# Side-chain variants of a minibinder against an HTH-type transcriptional regulator

A tryptophan stood out in this binding site, its broad indole ring offering a flat face to pack against and an NH to donate a hydrogen bond. It belonged to our target, an HTH-type transcriptional regulator from Planctomycetota, and facing it was a minibinder of 69 residues.

The target sequence: MASADAAVRDAQDRFIAAWAQMGSAWGIPRTMAEVHALLYIHGEAMNTDDVMARLAVSRGNVSMTLRALVDWGIVFRVHHRGDRKDYFVAEQDVWKLFRTIIRERKKREFDPLLDALRDCRDLGGAARAPAGREHTARVDELLDFIEMVDRISERFISPTGIGLQVAARLLGKVS

The starting binder: SDYFVKRLLEIARDFIRGGFDPRKAFRDLFELLREYEEDRRRNGPSIATKLFFFISFLFFMFVVVVASQ

Predicted starting complex, target first:
């Protein structure tokens, strides 16, 4: 029973569990993190039945999860000639993977918050009352920080990543 | 929530001033994320939750970049 394949499967199971636990800390649904981790560590395309068998998760849950992963752009559908089943493969370039995750979380979660803060500021400023000016000043301070975060995030999303490498070198030389 | 952002900034400062040690930074970050998950479970998610997740993930990626240099 202790074949090399069994040892690799056990190591992969530990990776999947660790990745899912980590993803849970960032609010990623457990099944989504598990399916993604499996596709990543397996390295080759898997169809829905392969994923179901490996993770013991229902077809409906796997199908919905694979769709979500494709929508995030971190998993891709792959056509196998002569096979009608859809196959899926995870992005293997770590830089591209995490850049895509940052871009998607920015679009889905961060940008709406930034827009809401800008709207909040503009409402207070449009009122022109003393309370409106005080409100605007407080929102501006938070907005300055959040807009700095936005600019930093754009460096992570850059296709070349040059801005991120330059920023890291500059921060390393500040001390 | 204010507490967690402050803790994250301290971890970032320690990383930068401490010579860019990726192992320590990852350890500190994941410990903070574990504490945050416990707090979120007890107190429920908040509007600041998405902000904390995004900033902590950016810090994670920054450490990955530095570690890859």
């Amino acid at each position: 029973m202790a074949s090399a394949d069994a040892a690799v499967r056990d190591a992969q199971d530990r990776f999947i569990a660790a990745w899912a636990q980590m993803g849970s800390a960032w609010g990623i649904p457990r099944t989504m993190a598990e399916v993604h981790a499996l596709l990543y560590i397996h390295g080759e395309a898997m169809n829905t039945d392969d994923v179901m068998a490996r993770l013991a998760v229902s077809r409906g849950n796997v199908s919905m999860t694979l769709r979500a992963l494709v929508d995030w752009g971190i998993v891709f559908r792959v056509h196998h000639r002569g096979d009608r089943k859809d196959y899926f493969v995870a992005e293997q370039d770590v830089w591209k993977l995490f850049r895509t995750i940052i871009r998607e979380r920015k679009k889905r979660e961060f940008d709406p918050l930034l827009d809401a803060l800008r709207d909040c500021r503009d409402l207070g400023g449009a009122a022109r009352a003393p309370a409106g000016r005080e409100h605007t000043a407080r929102v501006d301070e938070l907005l300055d920080f959040i807009e700095m975060v936005d600019r930093i995030s754009e460096r992570f999303i850059s296709p070349t990543g040059i801005g991120l490498q330059v920023a890291a070198r500059l921060l390393g030389k500040v001390s | 929530s204010d507490y967690f952002v402050k803790r994250l900034l301290e971890i970032a400062r320690d990383f930068i001033r401490g010579g860019f040690d990726p192992r320590k930074a990852f350890r500190d970050l994941f410990e903070l994320l574990r504490e945050y998950e416990e707090d979120r479970r007890r107190n429920g998610p908040s509007i600041a939750t998405k902000l904390f997740f995004f900033i902590s993930f950016l810090f994670f990626m920054f450490v990955v970049v530095v570690a890859s240099q």

Every structure here, and the effect of every substitution, was computed rather than measured.

That tryptophan was target Trp26, and the binder's second and third helices both met it. Helix 3 also lay along a largely hydrophobic target surface that included Trp95, Phe98, Ile102, Phe110 and Phe156. We will compare each candidate with the working design, meaning the best binder up to that point, from which it was made.

## Candidate 1: p.Lys50Ala

With p.Lys50Ala, computed binding went down sharply. Binder Lys50, on helix 3, had rested against target Glu109, putting a positive side chain beside a negative one. Alanine has neither the reach nor the charge, which may explain the loss, although this candidate could not be placed reliably on the target. The starting binder remained the working design.

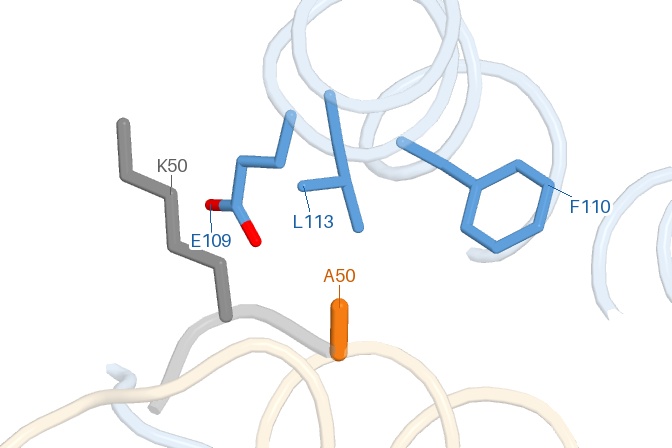
Binder p.Lys50Ala near target Glu109, Phe110 and Leu113, with the old side chain in gray, the new one in orange and target residues in blue. Each close-up shows one of several predicted models, with close polar atoms joined by dashes; the description keeps to bonds found in a majority of the models.

## Candidate 2: p.Leu51His

Next door, p.Leu51His ranked far lower than the working design and was dropped. The binder's leucine had nestled against target Phe110 and Ile146. No trustworthy complex emerged for histidine, so we can only infer that its polar ring was a poor match for these oily neighbors.

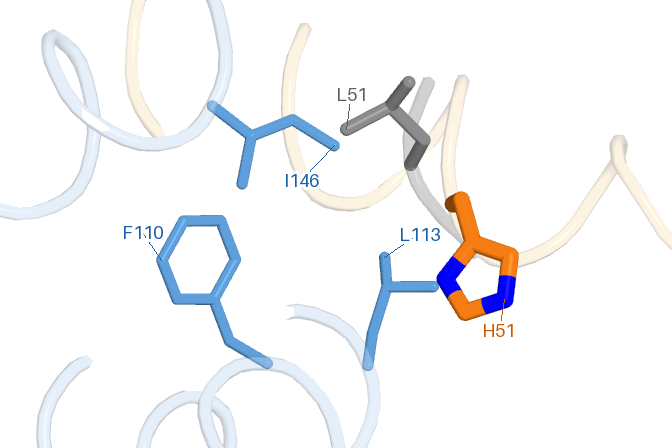
Binder p.Leu51His beside target Phe110, Leu113 and Ile146.

## Candidate 3: p.Leu29Ile + p.Leu58Glu

The pair p.Leu29Ile + p.Leu58Glu was predicted to impair binding severely, and neither was kept. Binder Leu29, on helix 2, had only grazed target Trp26, whereas Leu58, on helix 3, had sat against target Ile102, Ser153 and Phe156. Burying a carboxylate in that mostly nonpolar patch seemed the likelier problem, but the substitutions came together and the new arrangement was uncertain.

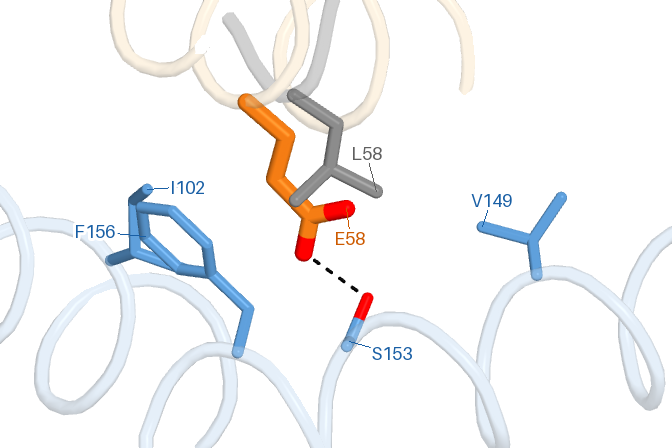
Binder p.Leu58Glu among target Ile102, Val149, Ser153 and Phe156.

## Candidate 4: p.Phe30Val + p.Ile55Leu

Combining p.Phe30Val + p.Ile55Leu gave a candidate that scored below the working design and was set aside. From helix 2, binder Phe30 had touched target Met22 and Trp26; from helix 3, Ile55 had touched target Phe145 and Val149. Valine removed an aromatic ring, while leucine moved a branch point. Either could have loosened the fit, and there was no dependable structure to tell them apart.

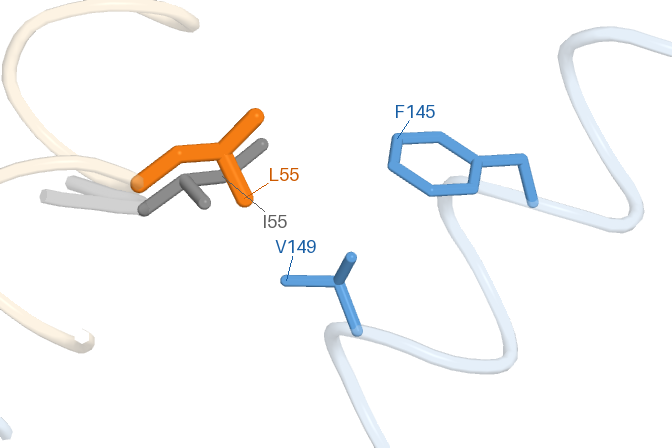
Binder p.Ile55Leu next to target Phe145 and Val149.

## Candidate 5: p.Phe20Ala + p.Leu58Gly

The calculation strongly disfavored p.Phe20Ala + p.Leu58Gly, so the working design stood. Phe20, in a binder loop, had covered target Leu171 and Gly172, and alanine took its ring away. Glycine at binder position 58 left no side chain for target Ile102 and Phe156, and it also tends to destabilize helices. Both were plausible causes, but the binder's placement was too uncertain to read new contacts.

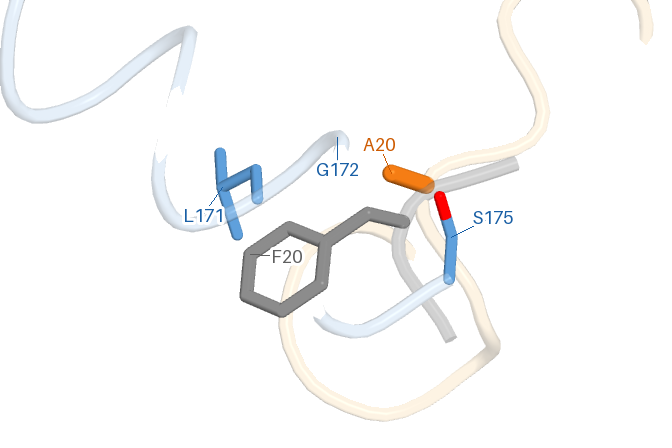
Binder p.Phe20Ala with target Leu171, Gly172 and Ser175.

## Candidate 6: p.Ile55Val

On its own, p.Ile55Val left computed binding essentially unchanged. One carbon shorter, the binder's valine still reached target Val149 but no longer met Phe145. That particular contact was apparently dispensable, at least with a branched, nonpolar side chain in place. The working design kept Ile55.

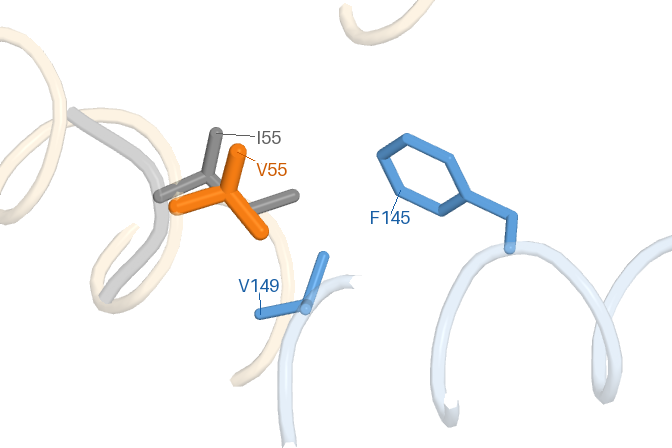
Binder p.Ile55Val facing target Phe145 and Val149.

## Candidate 7: p.Tyr36Phe + p.Val65Tyr

With p.Tyr36Phe + p.Val65Tyr, computed binding went up. Near the end of helix 3, binder Val65 had touched only target Trp95; tyrosine kept that contact and extended to target Leu164 and Gln165. Binder position 36, on helix 2, made no consistent contact with the target before or after. The added surface at position 65 was therefore the more natural explanation, though it was not tested alone. Both substitutions entered the working design.

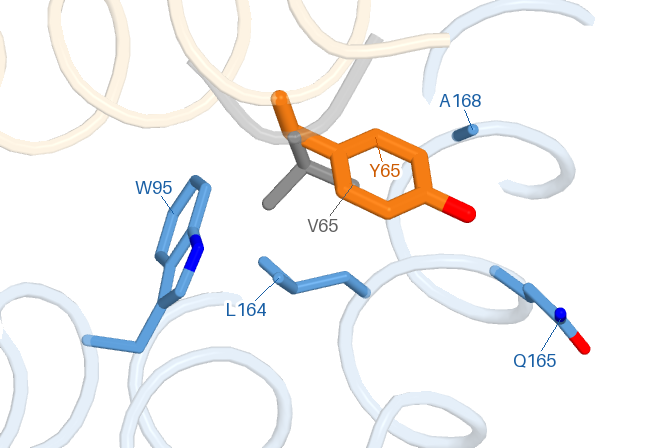
Binder p.Val65Tyr among target Trp95, Leu164, Gln165 and Ala168.

## Candidate 8: p.Phe53Gln

The single substitution p.Phe53Gln ranked higher and was carried forward. On helix 3, binder Phe53 had lain against target Trp26 and Gly27, with a backbone hydrogen bond to Trp26. Glutamine still leaned on Trp26, and now hydrogen-bonded to the backbone of target Ala25 and to Arg105.

Notice that an amide can both donate and accept hydrogen bonds, which a phenyl ring cannot. That probably suited this polar part of the site, even though binder Phe30 lost touch with target Trp26.

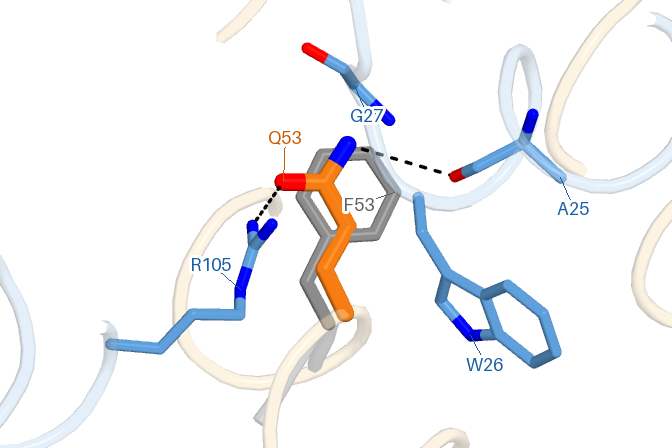
Binder p.Phe53Gln near target Ala25, Trp26, Gly27 and Arg105.

## Candidate 9: p.Ile55Asn + p.Phe62Tyr

Together, p.Ile55Asn + p.Phe62Tyr scored far below the working design and were discarded. Along helix 3, Asn55 kept target Val149 but lost Phe145, and Tyr62 kept target Phe156 and Ala168 but lost Leu171. Elsewhere, binder Arg13 reached target Ser175, while binder Phe20, Gln53 and Val64 parted from target Gly172, Arg105 and Trp95, respectively.

Recall that valine at position 55 had given up Phe145 at no evident cost. Bringing polar groups onto a hydrophobic surface was thus the better explanation, with each substitution's share unknown.

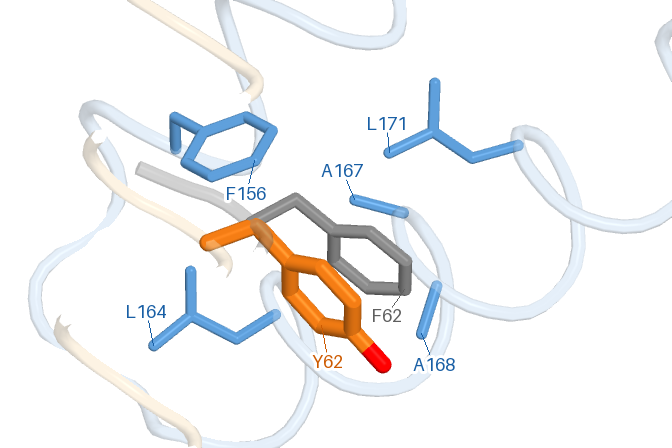
Binder p.Phe62Tyr beside target Phe156, Leu164, Ala168 and Leu171.

## Candidate 10: p.Leu33Ile + p.Phe54Val

For p.Leu33Ile + p.Phe54Val, computed binding fell steeply, and neither was retained. On helix 2, binder position 33 held on to target Trp26 but lost Ala25. On helix 3, Phe54 had filled a pocket lined by target Ile102, Arg105, Lys106, Phe110, Val149 and Ser153, whereas valine touched only Glu109 and Phe110.

The hydrogen bonds from binder Glu37 to target Ser24, and from binder Gln53 to target Ala25 and Arg105, also vanished. New packing by binder Phe57, Tyr65 and Ser68 evidently did not compensate. The vacated pocket was the leading suspect, though position 33 may have contributed.

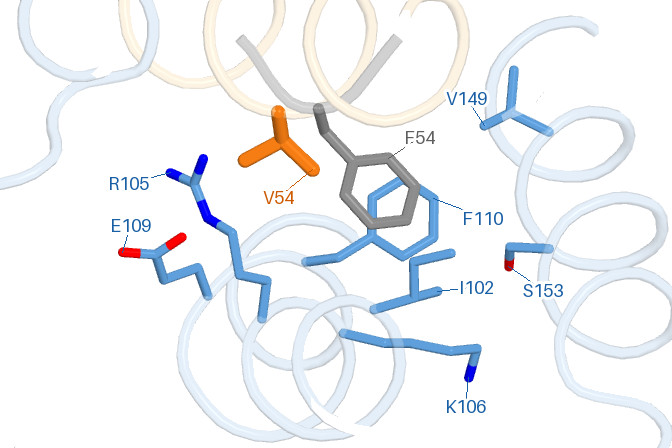
Binder p.Phe54Val with target Ile102, Arg105, Lys106, Glu109, Phe110, Val149 and Ser153.

## Candidate 11: p.Ile55Leu + p.Leu58Arg

The candidate carrying p.Ile55Leu + p.Leu58Arg ranked much lower and was not kept. Its position on the target was unresolved, so we must reason from the old contacts. Leucine preserved the nonpolar character facing target Phe145 and Val149, but arginine brought length and charge to the spot beside target Ile102 and Phe156. Arginine looked the more disruptive, although p.Ile55Leu had also been part of the disfavored candidate 4.

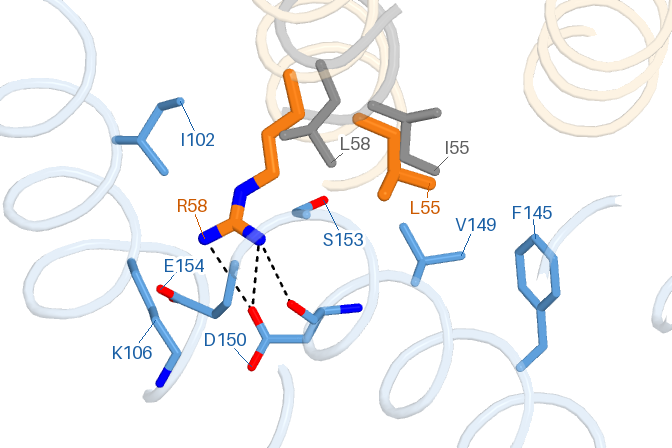
Binder p.Ile55Leu + p.Leu58Arg near target Ile102, Phe145, Val149 and Ser153.

## Candidate 12: p.Val5Thr + p.Met61Val

The pair p.Val5Thr + p.Met61Val was predicted to improve binding, and both joined the working design. On helix 1, threonine touched target Phe145 just as valine had. On helix 3, Met61 had contacted target Trp95, Phe98, Ile102 and Phe156; valine kept only Phe98 and Phe156. Binder Tyr65 also lost a contact with target Ala168. These contacts did not explain the gain, and neither substitution could be credited alone.

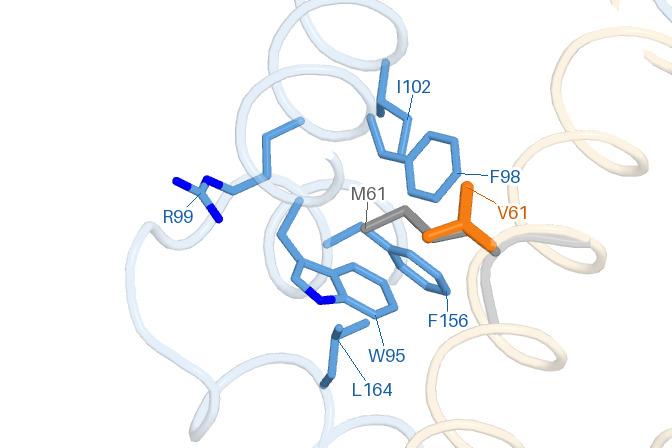
Binder p.Met61Val among target Trp95, Phe98, Ile102 and Phe156.

## Candidate 13: p.Gln53Arg + p.Phe62Tyr

With p.Gln53Arg + p.Phe62Tyr, the binder ranked lower, leaving the working design unchanged. Arginine kept the hydrogen bond to the backbone of target Ala25 and engaged Trp26 and Gly27, but the bond to target Arg105 was gone, as one might expect between positive side chains. Binder Arg40 lost its hydrogen bonds to the target backbone at Ser24 and Ala25, and binder Lys50 left target Glu109. Tyr62 had the same partners as phenylalanine, which pointed toward position 53 without clearing the added hydroxyl.

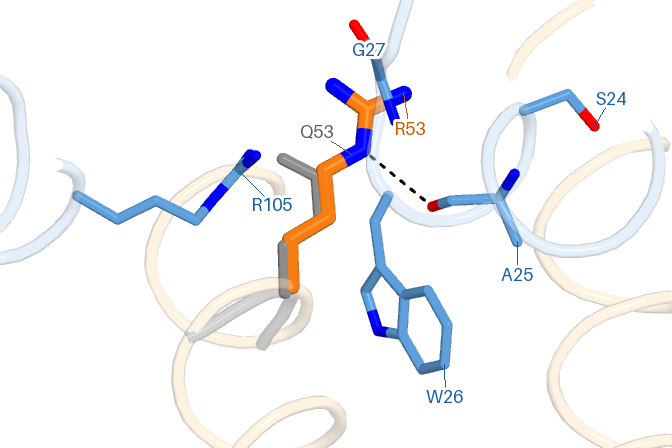
Binder p.Gln53Arg beside target Ser24, Ala25, Trp26, Gly27 and Arg105.

## Candidate 14: p.Leu51Val + p.Phe57Ile

The combination p.Leu51Val + p.Phe57Ile scored about level with the working design and was not adopted. Binder Val51 retained target Ile146 but lost Phe110 and Leu113. Farther along helix 3, Ile57 stayed on target Trp26 and exchanged Phe98, Ile101 and Ile102 for Arg105. So much lost packing would have suggested a penalty; perhaps remaining hydrophobic mattered more than size at these positions.

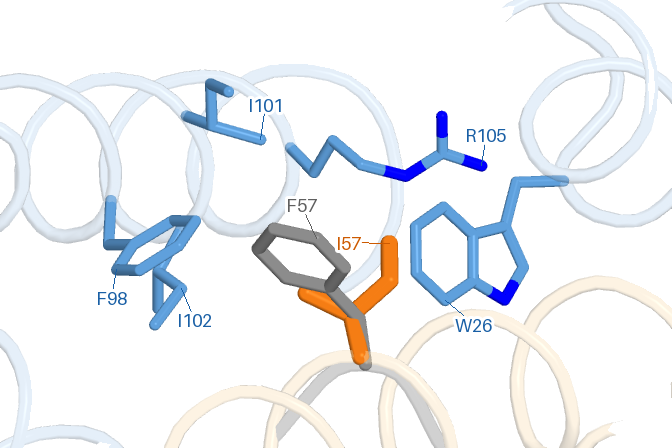
Binder p.Phe57Ile with target Trp26, Phe98, Ile101, Ile102 and Arg105.

## Candidate 15: p.Leu58Glu + p.Phe60Val

The pair p.Leu58Glu + p.Phe60Val was heavily disfavored by the calculation and was dropped. Binder Glu58 touched target Ile102, Ser153 and Phe156, exactly the partners leucine had. On the same helix, Val60 kept target Trp26 but lost Met22 and Phe98, while binder Ile16 gained target Gly172. The glutamate presumably paid for leaving water despite its unchanged neighbors, and the missing ring at position 60 may have added to the cost.

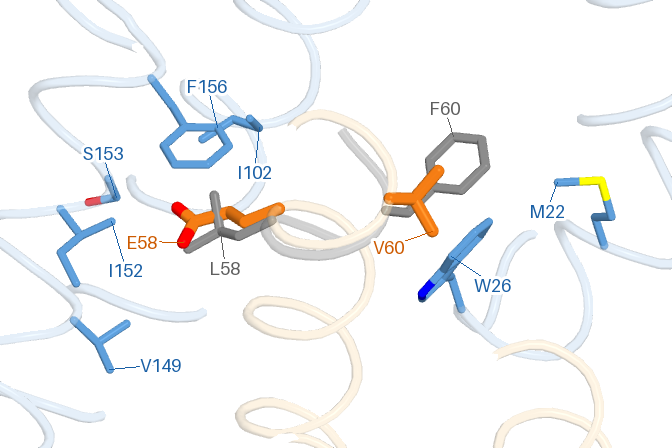
Binder p.Leu58Glu + p.Phe60Val near target Met22, Trp26, Ile102, Ser153 and Phe156.

## The resulting design and the target's preferences

The best design overall was candidate 12, which ranked far higher than the start and carried p.Val5Thr + p.Tyr36Phe + p.Phe53Gln + p.Met61Val + p.Val65Tyr.

Its sequence: SDYFTKRLLEIARDFIRGGFDPRKAFRDLFELLREFEEDRRRNGPSIATKLFQFISFLFFVFVVYVASQ

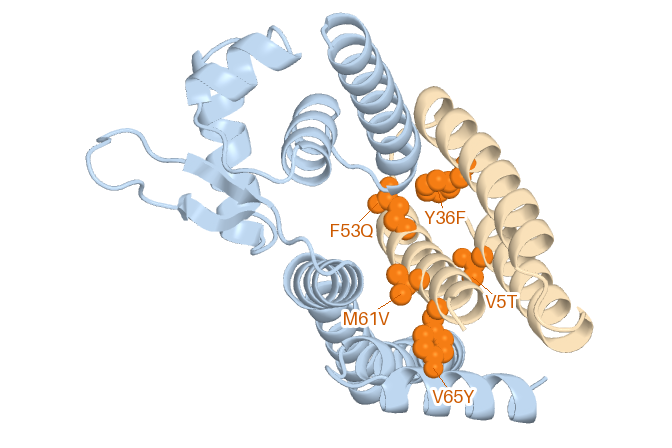
The whole final complex, with the target in pale blue, the binder in pale orange and the side chains that differ from the start as orange spheres.

So what did this target want? The predictions favored a hydrophobic face on binder helix 3, with Leu51 against target Phe110, a large aromatic at position 54, Leu58 against target Ile102 and Phe156, and phenylalanines at 60 and 62. Tyrosine at 65 and valine at 61 were favored too, each alongside a partner substitution. Smaller nonpolar side chains were tolerated at 55, and jointly at 51 and 57.

Around that face, the predictions favored matched polar groups: binder Lys50 in a salt bridge with target Glu109, and Gln53 linking target Ala25 and Arg105. Binder Ser56 hydrogen-bonded to target Trp26, and binder Glu37 and Arg40 to the stretch just before it.

The clearest things to avoid were alanine at binder position 50 and histidine at 51. On the evidence of paired substitutions, the predictions also argued against charge or glycine at 58, arginine at 53, added polarity at 55 and 62, and shrinking the phenylalanines at 20, 30, 54 and 60.